# Variants of a helical minibinder against a Spo0A homolog

The starting design was a minibinder of 94 residues, with three helices lying against the Stage 0 sporulation protein A (Spo0A) homolog from Bacillota. All structures and binding effects described here were computed, and would need testing at the bench.

Target sequence: MKLRALIVDDESPARKELRYLLQAFEDVQIVGEAANAIEALELIHNVEYSVIFLDIDMPGINGIEMAHQLRDQPNSPAVIFTTAHEEYAFDAFSVHALDYLLKPISPKRLDEALEKVREKEKTAVASHQTVPKNESGSPAKPLEVIPVDQRGKTILLRPDEIVYIYTDKDNVCVKTHKESYLTRFTLRDLESRLNPNQFFRSHRCYLVNIQRMRELIPYFNGTYTVVVDDAERSEIPVSRTQSRKLKEILGL

Starting binder: SKDEKITKKERKEIKKAIKELQKRKRRLYRILLRLMREYGGEFLDALEALIDAADFLAVKPKEIRTKREARRQRKWLRLARRTLDEIERAARRR

Predicted structure:
């Protein structure tokens, strides 16, 4: 099986280096290069890639933002980040990448990353033969009620009763006006199954009902604090990466 | 209450907590980079969590002016400390 690769990096020497290293792998075919996210997204629209090697620190739309846009699309390619910044590469960014490669790229690490891509391709082929229609191209329908646990029974909450959802160690908790409940859904599950016009992932540990936000307070290093309208007027953090999206949603 | 100024003692306590956590963060960052090089990307979530926690440590203590701001910062520092503890436990399993 041939893996179709895209190289995305604004620096020509970096693209040449990765191209050279990839020549050692007979099952990898480089099917394009891009110097920025706009070019990369155009290529991805027209070509099916198995893997994208994506530089984190690109001008304009950065690699993390581009990866987020790809994640919600059907049959999205695997993303492997590359970075030159040993100490600071991860201060601003994150999530859901298949692997990270520190420049100068080690052939051993590249081989390990490609093995993960091969495993993902094998699983995708198997699942494709049996995948239900719901998973083939549309977001799952938003939940009309959210089941939560209370004293051994299931309580069904409406989305408008929920103020925010958070993780606490091993638990995912749903906060209403006065009470907090346990759920078996992950934060990621709830994010994908709740209406994105109503719920916003403010932080890796928090999902917040936009209609329950009452104050947005600027905080240090490009972060914000949201005050919500539950009984205790809880304060919820907004990560640096999510702050720009929140301001756009609120028309700021 | 929300206009009440932070005391000199409270500012010193926050400064001390930030310095302690920054030292732990730098150590964990080096450990996570090494683990990523040796074991691949299975520590990506931990590194992202470290970066998010580090944002709470970038605060300049003299810019915290009110007791409400101090309570907020202490809350975020507790979240950061809990996150660093979780990362440290994950790193020790290797």
């Amino acid at each position: 099986m041939k893996l179709r690769a895209l190289i995305v990096d604004d620096e020509s020497p970096a693209r040449k280096e990765l191209r050279y290293l990839l020549q050692a792998f007979e099952d990898v075919q480089i099917v394009g290069e891009a110097a920025n996210a706009i070019e990369a997204l155009e290529l991805i629209h027209n070509v099916e890639y198995s893997v994208i090697f994506l530089d984190i620190d690109m001008p304009g739309i950065n690699g993390i933002e581009m990866a987020h846009q790809l994640r919600d699309q059907p049959n999205s390619p695997a993303v492997i980040f590359t970075t030159a910044h040993e100490e600071y590469a991860f201060d601003a960014f994150s999530v859901h990448a298949l692997d990270y490669l520190l420049k100068p790229i080690s052939p051993k690490r590249l081989d390990e990353a490609l093995e993960k891509v091969r495993e993902k391709e094998k699983t995708a082929v198997a699942s494709h033969q049996t995948v239900p229609k719901n998973e083939s191209g549309s977001p799952a329908k938003p939940l009309e009620v959210i089941p939560v646990d209370q004293r051994g029974k299931t309580i069904l909450l409406r989305p408008d009763e929920i103020v925010y959802i958070y993780t606490d160690k091993d638990n995912v908790c749903v906060k209403t006006h006065k009470e907090s409940y346990l759920t078996r859904f992950t934060l990621r599950d709830l994010e994908s199954r709740l209406n994105p016009n109503q719920f916003f992932r403010s932080h890796r540990c928090y999902l917040v009902n936009i209609q329950r936000m009452r104050e947005l307070i600027p905080y240090f290093n490009g972060t914000y604090t949201v005050v919500v309208d539950d009984a205790e007027r809880s304060e919820i953090p907004v990560s640096r990466t999510q702050s720009r999206k929140l301001k756009e949603i609120l028309g700021l | 209450s929300k206009d009440e100024k932070i005391t000199k003692k409270e500012r010193k306590e926050i400064k001390k907590a930030i310095k302690e956590l920054q030292k732990r963060k730098r150590r964990l960052y080096r450990i996570l980079l090494r683990l990523m090089r040796e074991y691949g990307g299975e520590f990506l979530d931990a590194l992202e969590a470290l970066i998010d926690a580090a944002d709470f440590l970038a605060v300049k203590p003299k810019e915290i002016r009110t007791k409400r701001e101090a309570r907020r910062q202490r809350k975020w520092l507790r979240l950061a400390r809990r996150t660093l503890d979780e990362i440290e436990r994950a790193a020790r399993r290797r």

Binder helix 1 and part of helix 2 covered the target surface around F90, Y100 and L102. Helix 2 also made salt bridges to target R204 and R240, and the following loop rested against target Y219, F220 and N221. Helix 3 laid W76 across target Y219 and P237, with basic side chains near target E235. Each variant was built on the best design so far, called the template, and compared with it.

## The F90 patch and the interface margins

The substitution set L47I/E86Q was predicted to underperform the template. Binder L47 had rested on target F90, while the binder's own E86, in helix 3, had only grazed target K169. The variant could not be placed reliably on the target. A beta-branched isoleucine may have suited helix 2 less well than leucine, but the mutations were not tested separately.

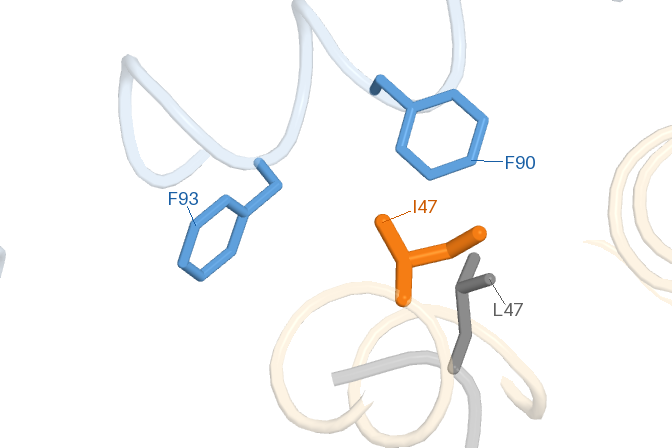
L47I is shown near target F90 and F93, with the old side chain gray, the new one orange and target residues blue. In every panel, a dashed line is a polar contact in that particular model; the description keeps to bonds found in a majority of the models.

With Y29F/D45E present, the binder's hold on the target was expected to tighten. In helix 1, Y29 had touched target F90 and hydrogen-bonded to the backbone of target E86 and E87. F29 gave up that bonding and nestled against target E86, A89 and F90. In helix 2, the longer E45 paired with target R188 where D45 had paired with R204, and binder E48 gained a hydrogen bond to target H96. Either the reseated ring or the new ion pair could have helped, and both mutations were carried forward.

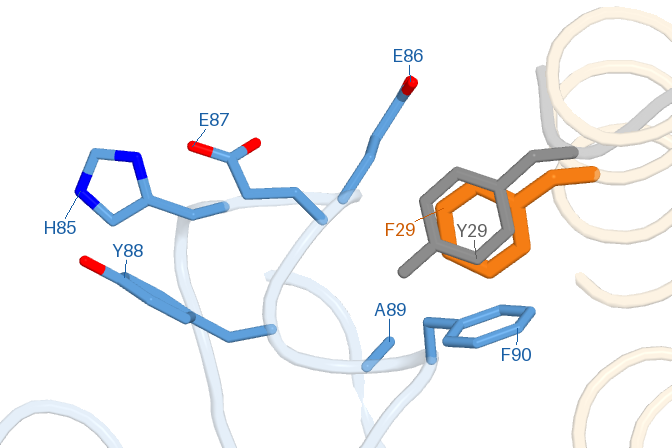
Y29F is shown with target H85, E86, E87, Y88, A89 and F90.

What G40E/T83W did to predicted binding was weaken it greatly. Binder G40, in the loop after helix 1, had lain just within reach of target R109 and E112, and binder T83 had brushed target R204. No dependable pose emerged to explain the result. The turn may have needed glycine's flexibility, or tryptophan may have been too bulky for this edge.

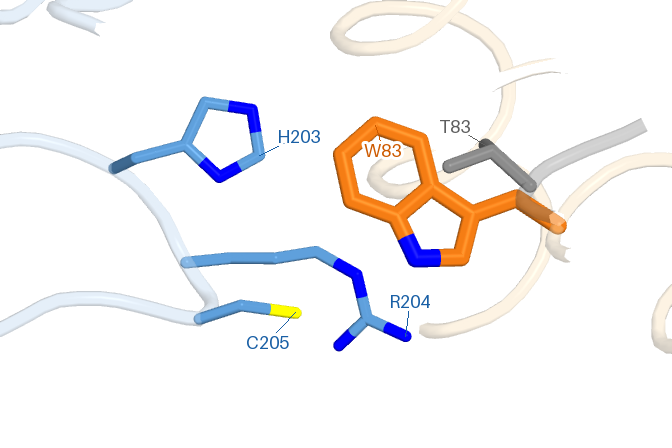
T83W is shown beside target H203, R204 and C205.

## The surface around target R240 and Y219

Per the model, I51E/D55Q probably impaired recognition of the target. Binder I51 had lain against target F90 and F93. E51 kept the F90 contact and formed a salt bridge with target R240, but left F93 and came close to the like charge of target D91. Binder D55 had paired with R240, touched target T223 and hydrogen-bonded to target N221, whereas Q55 bonded only to the backbone of target V238. Binder E48 also lost its bond to target H96, and binder R72 its contact with target Y219. The new ion pair apparently did not make up for these losses.

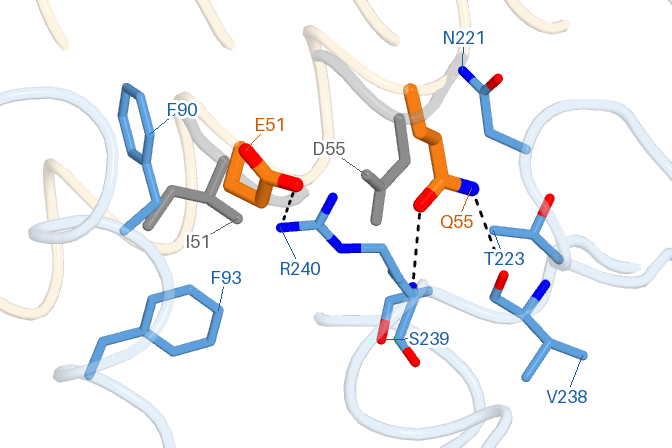
I51E and D55Q are shown among target F90, F93, N221, T223, V238 and R240.

If I51E/D55Q/W76I was made, the binder was predicted to bind far worse than the template. E51 behaved as before, and Q55, though touching target N221 and R240, again lacked a salt bridge. Binder W76 had spanned target Y219, E235, I236 and P237, but I76 reached only Y219, and binder R72 no longer leaned on target E235. Since W76I alone separated this variant from the previous one, losing the broad indole surface likely caused the further decline.

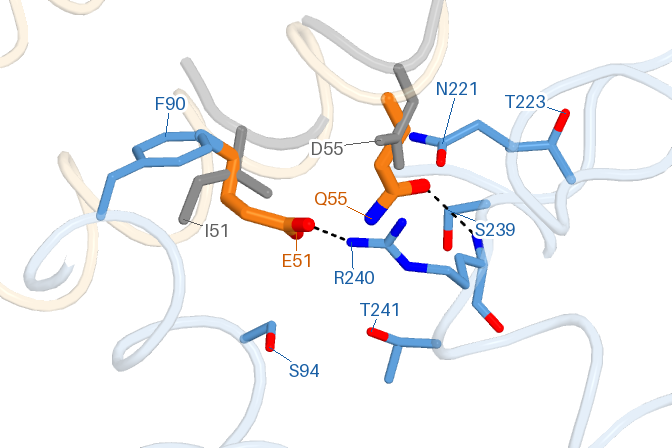
I51E and D55Q are shown with target F90, S94, N221, T223 and R240.

The pair D55E/K75T fell far below the template in predicted binding. Binder K75 had made only glancing contact with target E235, while D55 had engaged target N221, T223 and R240. The variant had no trustworthy placement. Because glutamate keeps the charge, the result hinted that length mattered at position 55, although threonine could also have destabilized helix 3.

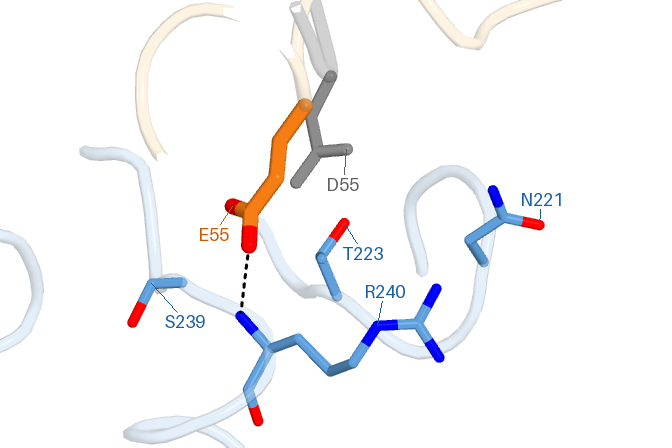
D55E is shown with target N221, T223, S239 and R240.

With Q73H/W76F in place, the binder's hold was expected to loosen. H73 preserved the hydrogen bond that Q73 had made to target Y219. F76 still met target Y219 and P237 but no longer reached E235 or I236, and binder E48 lost its bond to target H96. The smaller ring seemed the likelier cause, in line with the isoleucine tried there.

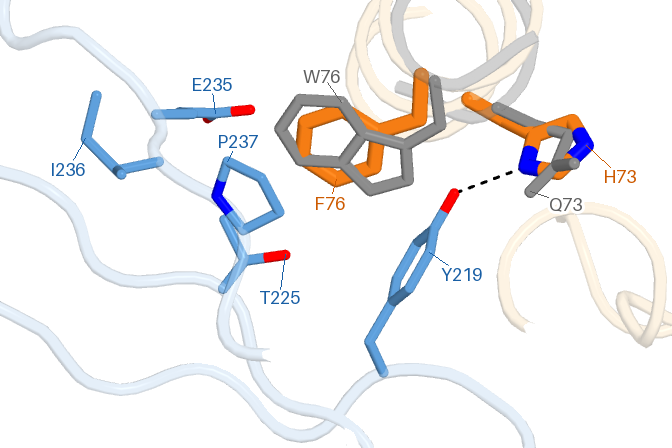
Q73H and W76F are shown against target Y219, T225, E235, I236 and P237.

## Nonpolar contacts along the helices

The computed effect of L33D/G40S was to weaken binding sharply. In helix 1, L33 had sat against target E86 and Y100, while binder G40 had scarcely met the target. The variant's position was uncertain. Aspartate would put a negative charge beside target E86 and remove nonpolar surface, but this variant, like G40E/T83W, also gave up the loop glycine.

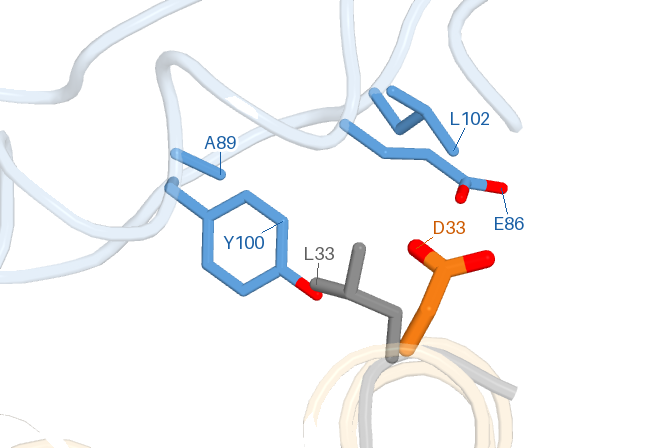
L33D is shown near target E86, A89, Y100 and L102, with the variant laid onto the earlier design's pose.

According to the model, I51M/R72H/L79K probably impaired recognition severely. Binder I51 had contacted target F90 and F93, R72 had lain along target Y219 and paired with target E235, and L79 had touched target H203 and C205. No convincing pose was found, so the cause remained open. A mostly neutral histidine would be a poor salt-bridge partner, and lysine would bring charge into a contact previously made by leucine.

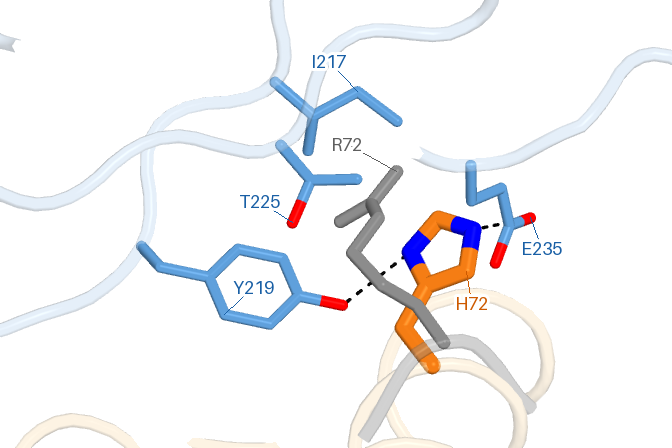
R72H is shown near target I217, Y219, T225 and E235.

If L33Q/D55Q was introduced, the binder was expected to bind far worse. The mutations removed the leucine that had met target E86 and Y100 and the charge that had paired with target R240, and the new contacts could not be assigned. Both binder positions had been changed in other poorly ranked variants, which suggested a preference for L33 and D55 without isolating either.

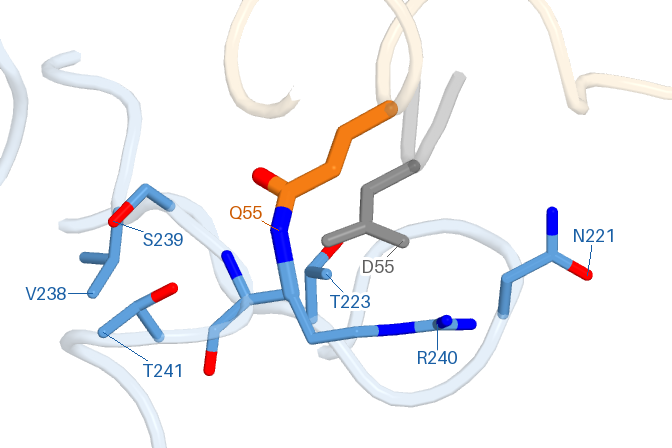
D55Q is shown with target N221, T223, V238, S239, R240 and T241.

## Around target F93, H96 and F220

The substitution set E48R/I51V was predicted to outperform the template. Binder E48 had hydrogen-bonded to target H96, and R48 bonded to the backbone of target A97 instead. V51 kept isoleucine's contacts with target F90 and F93 and added S94. Binder F29 now reached target F93, binder L33 reached target L102, and binder D55 exchanged its packing against target R240 for a hydrogen bond to that residue's backbone. The smaller valine may have let the helices settle more closely, though its share could not be separated from that of R48. Both mutations entered the template.

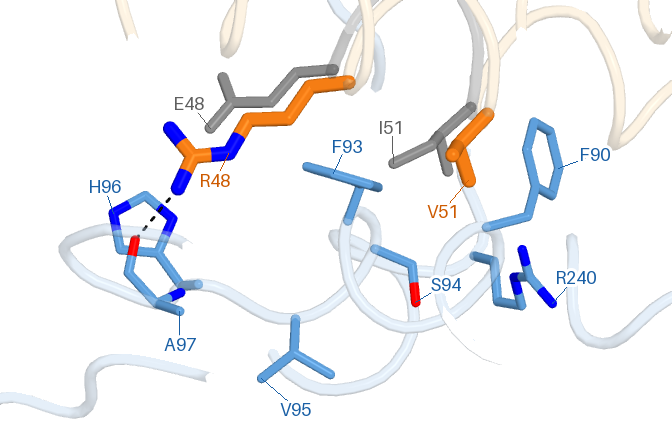
E48R and I51V are shown with target F90, F93, S94, H96 and A97.

With R48E/F56M/Q73F present, the modelled hold loosened greatly. Binder R48 had bonded to the backbone of target A97, F56 had rested on target P237, and Q73 had hydrogen-bonded to target Y219. The variant gave no reliable arrangement to inspect. Earlier templates had accommodated E48, so suspicion fell more on the loss of the ring at 56 or of the polar group at 73.

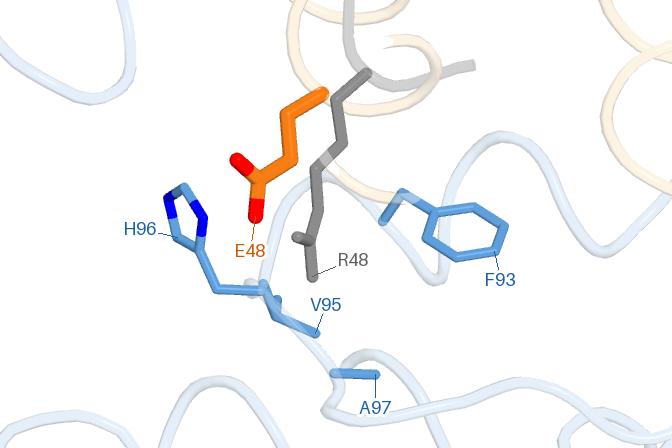
R48E is shown beside target F93, V95, H96 and A97.

What R30K/V59K did to computed binding was weaken it substantially. Neither arginine nor lysine at binder position 30 made lasting contact with the target. In the binder loop, V59 had lain against target Y219 and F220, and K59 held neither. Binder D55 and A58 both lost target N221, and binder M36 lost target F93. Replacing a compact nonpolar group with a long charged one plausibly unseated the loop.

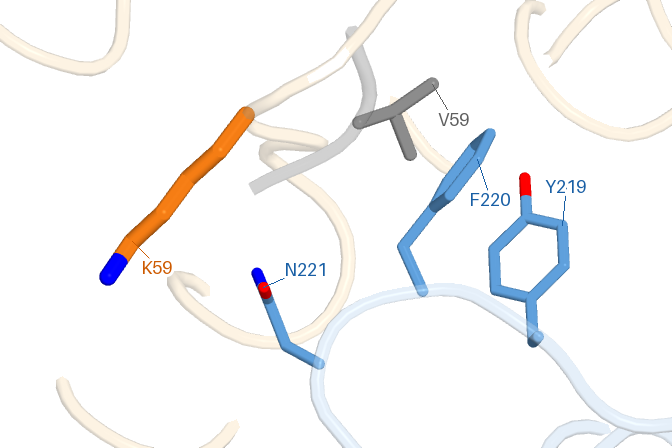
V59K is shown near target Y219, F220 and N221.

Per the model, F29V/R82K probably impaired recognition. Binder F29 had covered target A89, F90 and F93, whereas V29 touched only F90. Binder R82 had hydrogen-bonded to the side chain and backbone of target T167 and paired with target D168, but K82 merely skimmed D168. Binder L79 also lost target H203. Both sites gave up contacts, so either mutation could have been responsible.

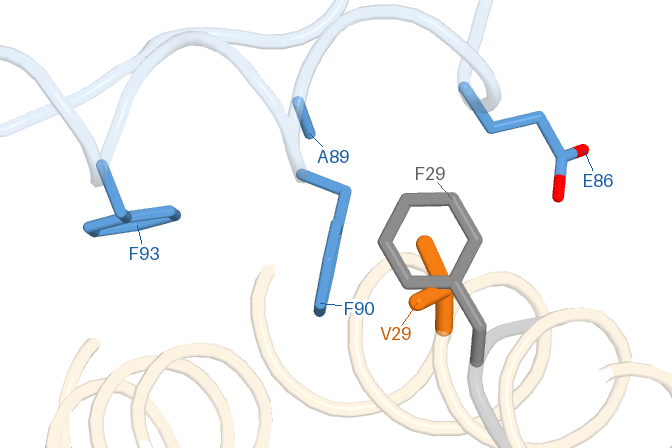
F29V is shown with target E86, A89, F90 and F93.

## Around target R204 and L102

If R37E/R48E/D52E was made, the binder was predicted to bind far better. In helix 2, D52 had only grazed target H203, R204, S239 and T241. The longer E52 fitted against H203, R204 and S239 and hydrogen-bonded to the R204 backbone. Binder E37 touched target L102 as R37 had, and E48 returned to target H96, giving up the bond to A97. Binder F56 gained target H203 and T223, while D55 regained its packing against target R240 but lost its bond to N221. The extra reach at 52 offered the clearest explanation, though no variant isolated it. All three mutations were kept.

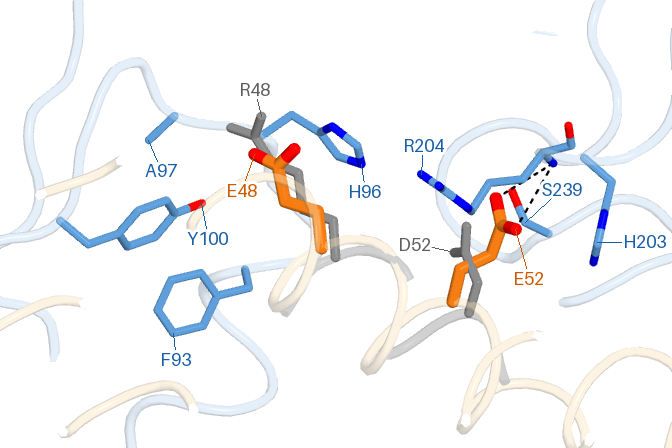
D52E and R48E are shown with target F93, H96, A97, Y100, H203, R204 and S239.

The set E37T/E45P/E52Q was predicted to underperform the template by a wide margin. Binder Q52 reproduced the contacts of E52, including the backbone hydrogen bond. T37, however, lost target L102, and P45 lost the salt bridge to target R188. Those losses, along with proline's tendency to disturb a helix, seemed the more likely causes.

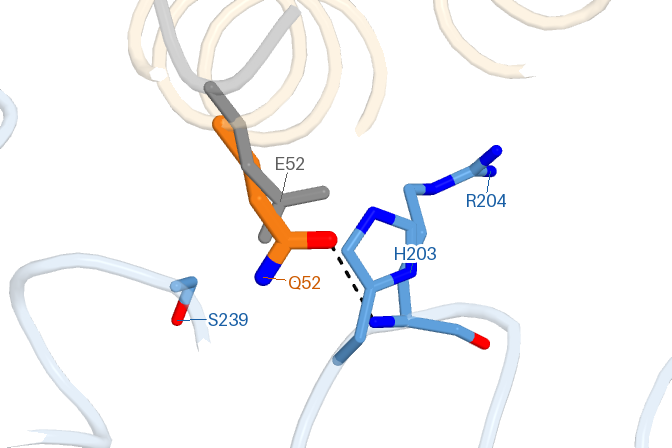
E52Q is shown against target H203, R204 and S239.

## The whole interface

The best design overall was the template formed by R37E/R48E/D52E. It differed from the start by Y29F/R37E/D45E/I51V/D52E, position 48 having returned to glutamate. Its predicted binding was far better than that of the start, and its interface was modelled with confidence.

Final binder: SKDEKITKKERKEIKKAIKELQKRKRRLFRILLRLMEEYGGEFLEALEALVEAADFLAVKPKEIRTKREARRQRKWLRLARRTLDEIERAARRR

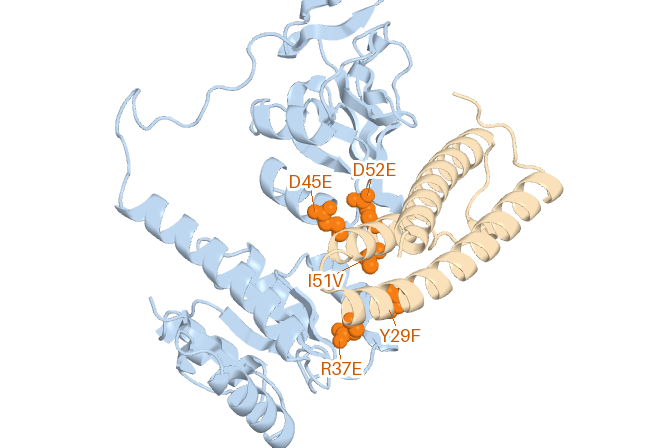
The final complex is shown with the target pale blue, the binder pale orange and the side chains that differ from the start as orange spheres.

Because mutations came in groups, most preferences for single positions were inferences. The predictions favored nonpolar cover for target F90 and F93, supplied by binder phenylalanine at 29, leucines at 33 and 47, and a compact valine at 51. Over target Y219, F220 and P237, they favored a broad tryptophan at binder position 76, an aromatic ring at 56 and a small hydrophobic residue at 59.

Among polar contacts, they favored acids of suitable length on binder helix 2: E45 for target R188, D55 for target R240, and E52 for target H203, R204 and S239, where reach may have mattered more than charge. On helix 3, they favored R72 beside target E235, a hydrogen-bonding residue at 73 for target Y219, and R82 beside target T167. Binder position 48 accommodated either charge. The changes to avoid, by these predictions, were charged or polar groups at the nonpolar contacts, smaller replacements for binder F29 or W76, proline at 45, and possibly any replacement of the loop glycine at 40.